The target is the DeoD-type purine nucleoside phosphorylase of Yersinia pseudotuberculosis serotype O:3.

Target sequence: MATPHINAEMGDFADVVLMPGDPLRAKFIAETFLQDVREVNNVRGMLGFTGTYKGRKISVMGHGMGIPSCSIYAKELITDFGVKKIIRVGSCGAVRTDVKLRDVVIGMGACTDSKVNRMRFKDHDYAAIADFEMTRNAVDAAKAKGVNVRVGNLFSADLFYTPDPQMFDVMEKYGILGVEMEAAGIYGVAAEFGAKALTICTVSDHIRTGEQTTAAERQTTFNDMIEIALESVLLGDNA

Starting binder: SEIERMRQAFLDLAAAARAEGFDDLAEFILRALSSLLYFYNEAEAEGDDQRAQIVFNDMEDALDFLKYMYPRLRQ

The two are predicted to dock like this:
Amino acid sequence: MATPHINAEMGDFADVVLMPGDPLRAKFIAETFLQDVREVNNVRGMLGFTGTYKGRKISVMGHGMGIPSCSIYAKELITDFGVKKIIRVGSCGAVRTDVKLRDVVIGMGACTDSKVNRMRFKDHDYAAIADFEMTRNAVDAAKAKGVNVRVGNLFSADLFYTPDPQMFDVMEKYGILGVEMEAAGIYGVAAEFGAKALTICTVSDHIRTGEQTTAAERQTTFNDMIEIALESVLLGDNA
Amino acid sequence: SEIERMRQAFLDLAAAARAEGFDDLAEFILRALSSLLYFYNEAEAEGDDQRAQIVFNDMEDALDFLKYMYPRLRQ
Repeated sequence: MATPHINAEMGDFADVVLMPGDPLRAKFIAETFLQDVREVNNVRGMLGFTGTYKGRKISVMGHGMGIPSCSIYAKELITDFGVKKIIRVGSCGAVRTDVKLRDVVIGMGACTDSKVNRMRFKDHDYAAIADFEMTRNAVDAAKAKGVNVRVGNLFSADLFYTPDPQMFDVMEKYGILGVEMEAAGIYGVAAEFGAKALTICTVSDHIRTGEQTTAAERQTTFNDMIEIALESVLLGDNA
Repeated sequence: SEIERMRQAFLDLAAAARAEGFDDLAEFILRALSSLLYFYNEAEAEGDDQRAQIVFNDMEDALDFLKYMYPRLRQ
């Protein structure tokens, strides 16, 4: 049952996995929000944990940085460990002036400069979108918490430093809510292997203004995002 | 060095992909290398050994996925 990147058995993972990029963030989530936590993976330091949240079995594992890393972990979880839903939890940079630091962004869709989904889709454009019910549940969880959310498109960039800064003007014109590096790839993997996915991000920096959250602000906003993700899972069980 | 061997592995895979006409895959490989190497070098410059190792592990994982994609494009 073990795969090249995940040394686990069927039953070690829940059918829902929250995935930050950083494995140390996965450890933080497990230790802070889950009960009865067990480490289920540490291959190459990609820490994964399973526990319960208000009685619901939930797993958390890092996915690494960039579409290739997150794709290998997402694929193995779906194909070999019974994972049916993935919620990426991350940070993003804003380009629109009306999108503020600490806003929570729900990535209903993800634009990208990556070729990965065209390569999957016989050189045609694939509409990389989240699962609708997962999106709705995240919105409802945010409302119940009193947190304003923005729902719309992310932009998943292959390059952290774009060679074409004019692309930010295009992103703003087309209403992109946040720039990050993995959502479009995770949506492609989920579609390829018959699972569901969603991405929730917090705005940690503003690309136009240069403003950045403080460490304290990042932590508080991160915690709010994780609670939204966890509550959204519970809502999905009851729908 | 370990990081130079990793960099060369990406470059070799991209060259192999390009030689077979898989230009989009070659570009995807090179873009992944560019971003990951940037973060690795940043962690090294800061003396953050834990973060440098995390990024190096991400490079290994990325390379495995990119190799997985290579055979699929031939089919």

All structures and binding outcomes here are computed predictions, not measurements.

What happens when the starting binder takes F28R, Y38D, F65Y and R72E together? F28 lies against the target's I67, P68, V116, M119 and D158, Y38 against its F160 and Y161, and F65 against its P68, S71 and I72. R72 pairs with target E192.

Result: Computed binding drops sharply, and the starting design remains the incumbent, the best so far. The variant cannot be placed reliably on the target. Putting charges against largely nonpolar surfaces is a plausible cause, though no substitution can be singled out.

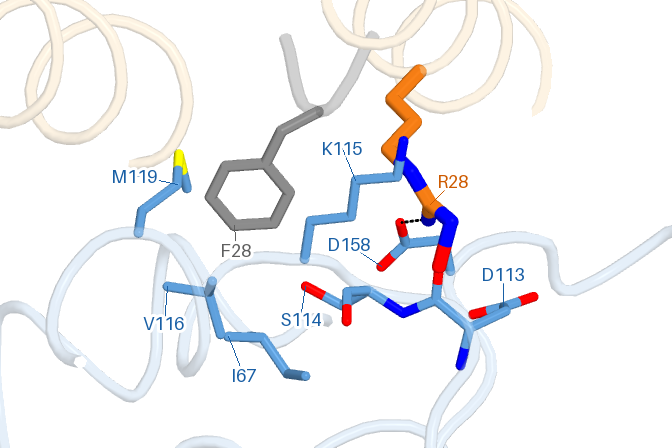
Binder F28R, with the old side chain gray, the new one orange, and target residues including I67, V116 and M119 blue. Throughout, dashed lines are the polar contacts of just the one model drawn; the text goes by what most predictions agree on, which may be fewer bonds.

How does the binder respond to R31N with E60A? R31 forms salt bridges with target D113 and D158, and E60 forms one with target R44.

Result: Predicted binding is essentially unchanged, and the incumbent stays. These salt bridges disappear, but N31 still touches target L159 and A60 target R44. The charge pairs may bring little net benefit, as is common where water competes for them.

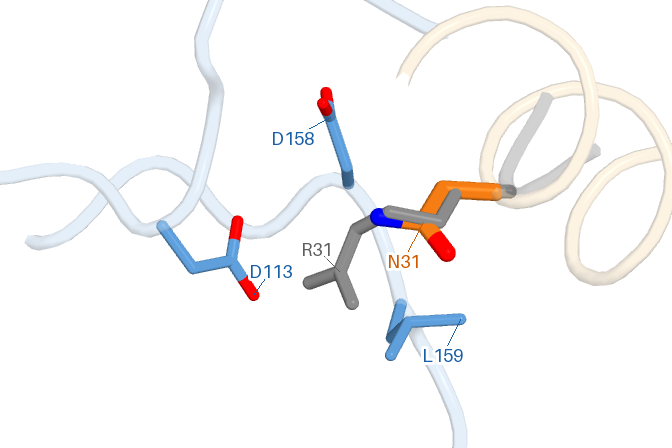
Binder R31N beside target D113, D158 and L159.

What does L25W do, at a binder position that rests on target M119?

Result: Computed binding holds level, so leucine stays. Tryptophan rests on the same methionine, and its larger ring apparently finds little more to grip.

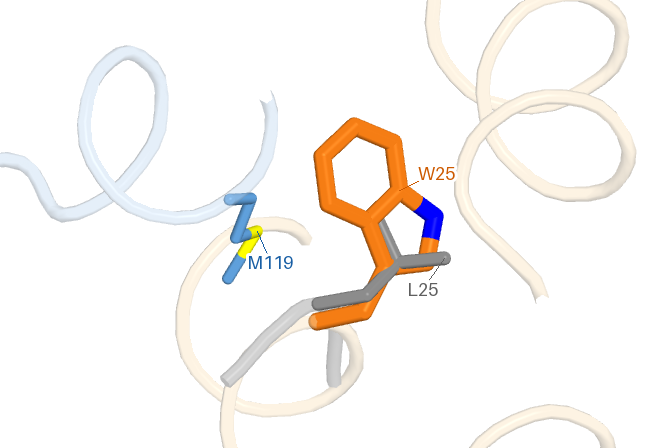
Binder L25W beside target M119.

What follows from A62L with L73F? Binder A62 sits against target P68, and L73 against target M119.

Result: Predicted binding is greatly reduced, with no dependable placement of the binder, and both substitutions are dropped. Each adds bulk. Leucine may not fit the space that alanine occupies, but the phenylalanine could also be responsible.

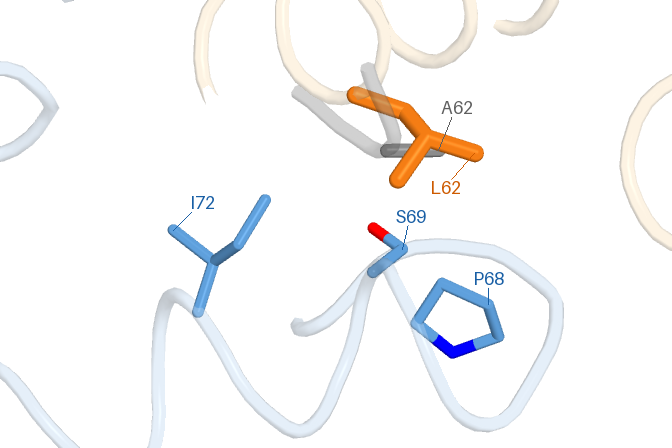
Binder A62L near target P68, S69 and I72.

What about F28L alone? It replaces the binder ring that spans target I67, P68, V116, M119 and D158.

Result: There is little change in predicted binding, and the incumbent stands. Leucine keeps target P68, V116 and M119 while giving up I67 and D158. This suggests that the patch needs nonpolar cover but not necessarily an aromatic ring.

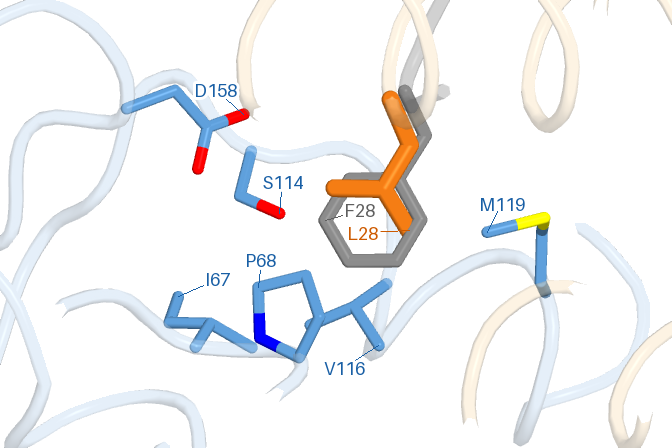
Binder F28L among target I67, P68, V116, M119 and D158.

And how does F28I fare, replacing the same ring on the same patch?

Result: Computed binding goes down, so phenylalanine stays. Isoleucine touches target K115, V116 and M119 but misses P68, which both phenylalanine and leucine reach. Its branch next to the backbone may give it a less suitable shape. The salt bridge from binder R72 to target E192 is also lost.

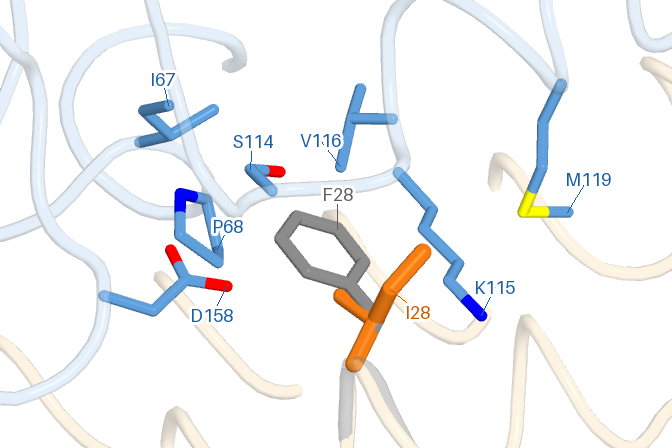
Binder F28I among target P68, K115, V116 and M119.

What is the effect of L36I with F65M? Binder L36 only grazes target M65, while binder F65 lies on target P68, S71 and I72.

Result: Predicted binding falls steeply, no trustworthy complex emerges, and the pair is discarded. Flexible methionine may be a poor stand-in for a flat ring, or isoleucine may disturb the binder's own helix packing. The variant cannot separate these possibilities.

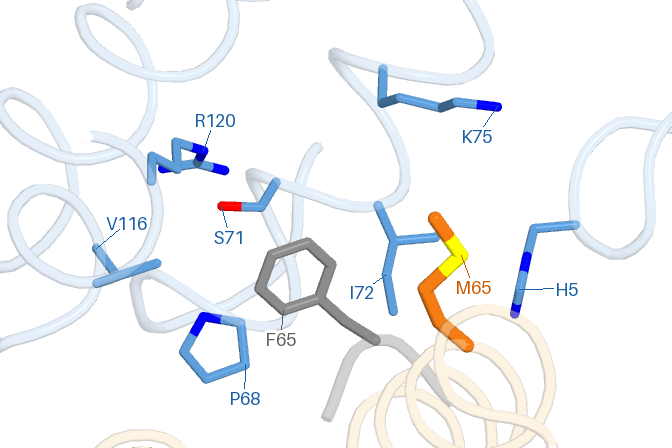
Binder F65M near target P68, S71 and I72.

What comes of S35T? This binder serine hydrogen-bonds to the target backbone at D158 and F160.

Result: Predicted binding is slightly improved, and the variant becomes the incumbent. Threonine keeps the backbone bonds and adds a contact with target M181. Its extra methyl group probably supplies a little packing in this setting while the hydroxyl does the same job.

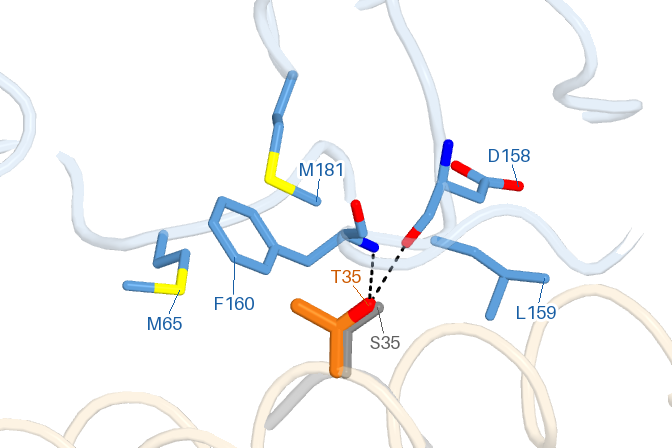
Binder S35T beside target D158, F160 and M181.

How do D61S and F65Y act together? Binder D61 forms a salt bridge with target R44 and a hydrogen bond with target Y73, while F65 covers target P68, S71 and I72.

Result: Computed binding goes up, and both substitutions are carried forward. S61 hydrogen-bonds to target R44 and Y73, so it engages the same partners without a charge. Y65 preserves the ring's packing and adds a hydrogen bond to target R120, and binder Y68 now meets target K75. The added contacts may explain the gain, but neither substitution can be credited alone.

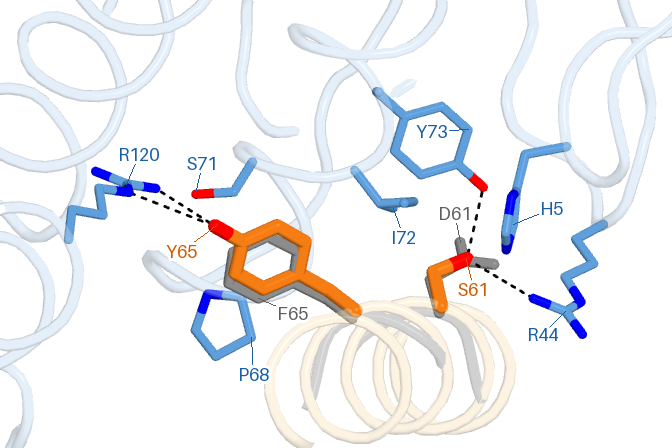
Binder D61S and F65Y with target R44, P68, I72, Y73 and R120.

What if F28L, R31K, E60A and A62S are combined? Binder F28 covers the patch around target V116, R31 pairs with target D113 and D158, and E60 pairs with target R44. A62 now only brushes target P68 and S69.

Result: A slight rise in computed binding makes this the incumbent, with all four substitutions kept. L28 holds target P68, V116 and M119. K31 retains the salt bridge to target D158 and bonds to the backbone of D113, while A60 still touches target R44. S62 gains a hydrogen bond to the backbone of target S69. That bond is a possible source of the gain, though it is not tested separately.

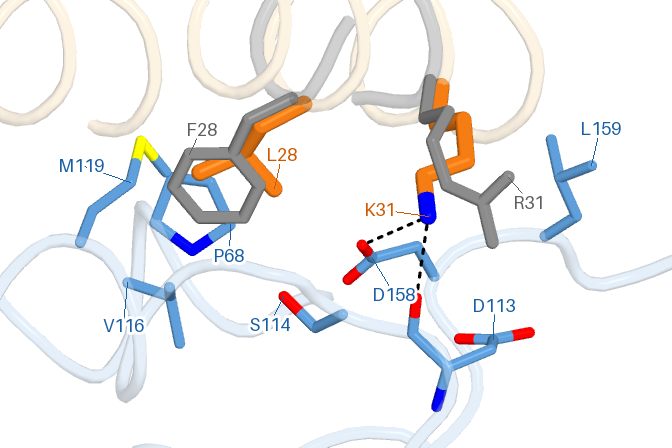
Binder F28L and R31K with target P68, D113, V116, M119 and D158.

Where does K31N lead? The binder's lysine bonds to the backbone of target D113, pairs with D158 and lies along L159.

Result: Predicted binding is about the same, and lysine stays. Asparagine loses the polar links but still touches target D158 and L159. As with the variant containing R31N, a positive charge here appears dispensable.

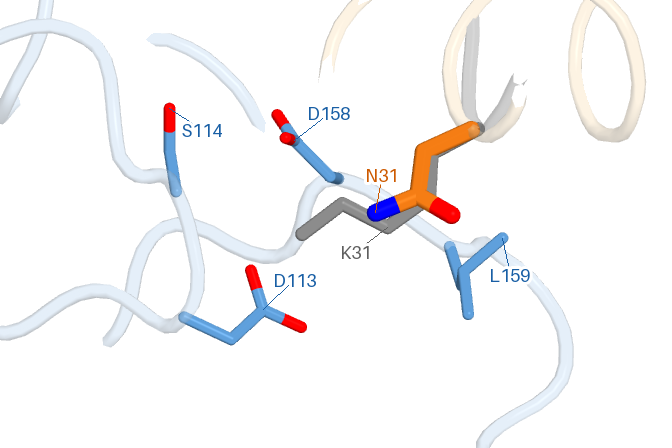
Binder K31N near target D113, D158 and L159.

What do L28H and M69Y bring? Binder L28 contacts target P68, V116 and M119, and binder M69 also leans on M119.

Result: Predicted binding is reduced, and neither is kept. H28 hydrogen-bonds to target S114 and D158, while Y69 lies against target I72 and bonds to K75. Both positions, however, lose target M119. The new hydrogen bonds probably fail to repay the lost nonpolar packing and the cost of taking polar groups out of water.

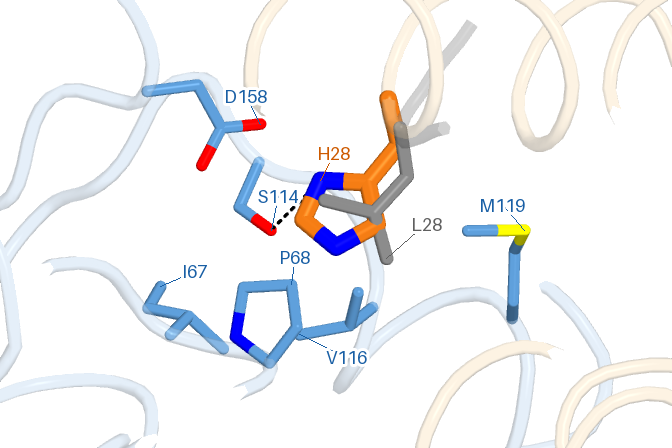
Binder L28H among target P68, S114, V116, M119 and D158.

How does Y38F with Q50L compare? Binder Y38 rests on target Y161 and hydrogen-bonds to it, while Q50 scarcely reaches target L24.

Result: Computed binding hardly moves, leaving the incumbent in place. F38 stays against target Y161 without the hydrogen bond, and L50 settles onto target L24. Either both changes matter little, or a loss and a gain cancel.

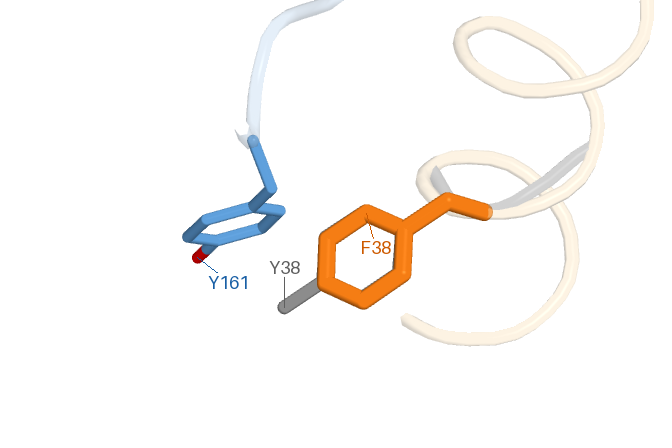
Binder Y38F beside target Y161.

What happens when T35S restores the original serine? The binder's threonine bonds to the backbone of target D158 and F160 and touches target M181.

Result: Predicted binding is effectively unchanged, and threonine is retained. Serine keeps the backbone bonds and loses M181, while binder Y38 regains target F160. The methyl group's earlier benefit thus seems small and dependent on the surrounding sequence.

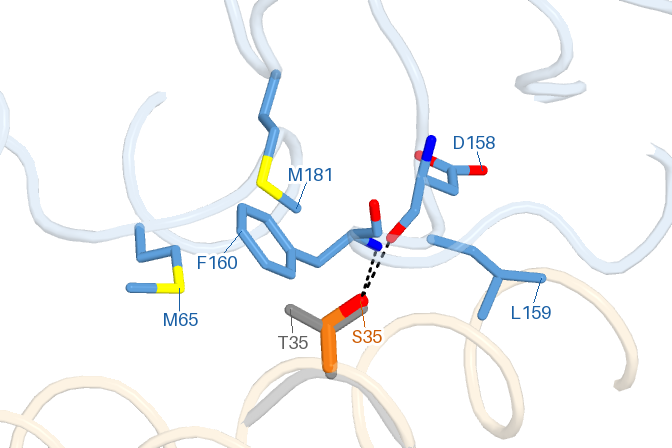
Binder T35S beside target D158, F160 and M181.

What do K31N, Q50W, D64Q and Y65V do as a set? Binder K31 engages target D113, D158 and L159, and Q50 skims target L24. D64 bonds to target H5 and pairs with R44, while Y65 covers target P68, S71 and I72 and bonds to R120.

Result: Computed binding goes far down, and the incumbent stays. The binder's position is too uncertain for new contacts to be read. K31N alone makes little difference, so suspicion falls on the lost ring at 65, the lost charge at 64 or the added bulk at 50.

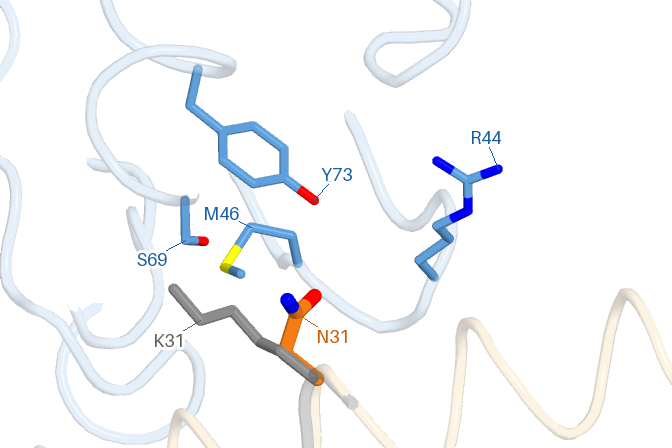
Binder K31N, with the earlier binder overlaid on the variant's pose and target R44, M46, S69 and Y73 drawn.

How does a variant with D24Y, D58T, A60D and D64Y behave? Binder D24 pairs with target K115 and lies near the like-charged D123, and D58 bonds to the backbone of target M65. A60 touches target R44, and D64 engages target H5 and R44.

Result: The loss in predicted binding is large, no credible arrangement is found, and the variant is set aside. Removing three aspartates with polar partners, two of them for bulky rings, may be the cause, but there are no reliable contacts to confirm it.

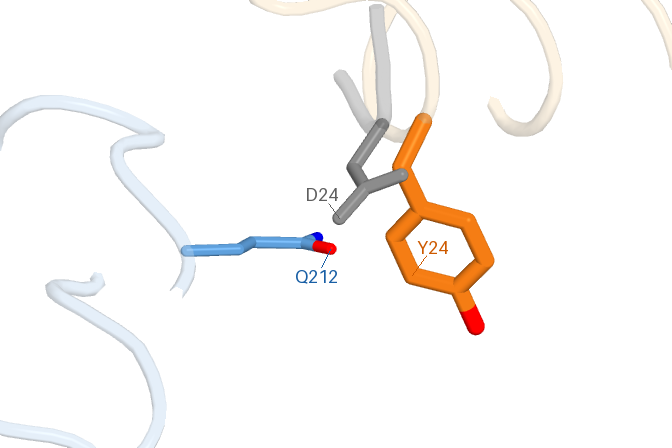
Binder D24Y, with the earlier binder overlaid on the variant's pose and target Q212 drawn.

The best design overall carries F28L, R31K, S35T, E60A, D61S, A62S and F65Y. Its predicted binding is greatly improved over the start, and its interface is modelled with confidence.

Final binder: SEIERMRQAFLDLAAAARAEGFDDLAELILKALSTLLYFYNEAEAEGDDQRAQIVFNDMASSLDYLKYMYPRLRQ

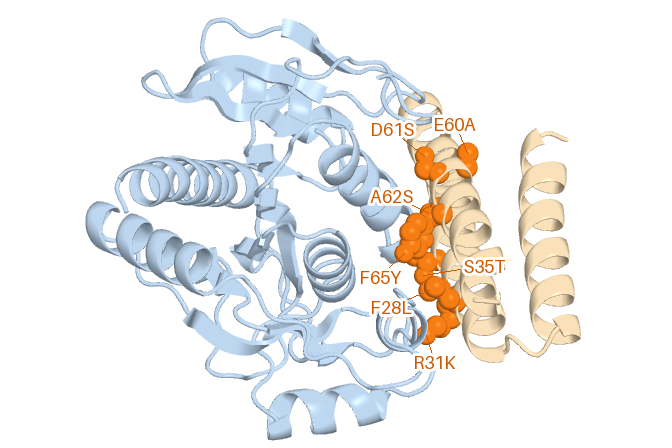
The whole final complex, with the target pale blue, the binder pale orange and side chains that differ from the start as orange spheres.

What, then, does this target want from a binder? The predictions favor two helices that cover the target's nonpolar P68, V116 and M119, with polar links around them. Binder position 28 suits leucine or phenylalanine better than isoleucine, with L25, M69 and L73 helping to cover target M119. At binder position 65, the favored designs keep an aromatic ring on target P68, S71 and I72, and tyrosine also reaches R120.

Small hydroxyl side chains suit binder position 35, facing the target backbone at D158 and F160. As parts of combined changes, they also suit 61, facing target R44 and Y73, and 62, facing the backbone of target S69. Charge appears optional at binder positions 31 and 60, and extra size at 25 brings no predicted gain.

The remaining cautions come from combined substitutions and are less certain. The predictions disfavor variants that put polar or charged residues at binder position 28, enlarge 62 and 73 together, remove the ring at 38 or 65, or replace the aspartates at 24, 58 and 64.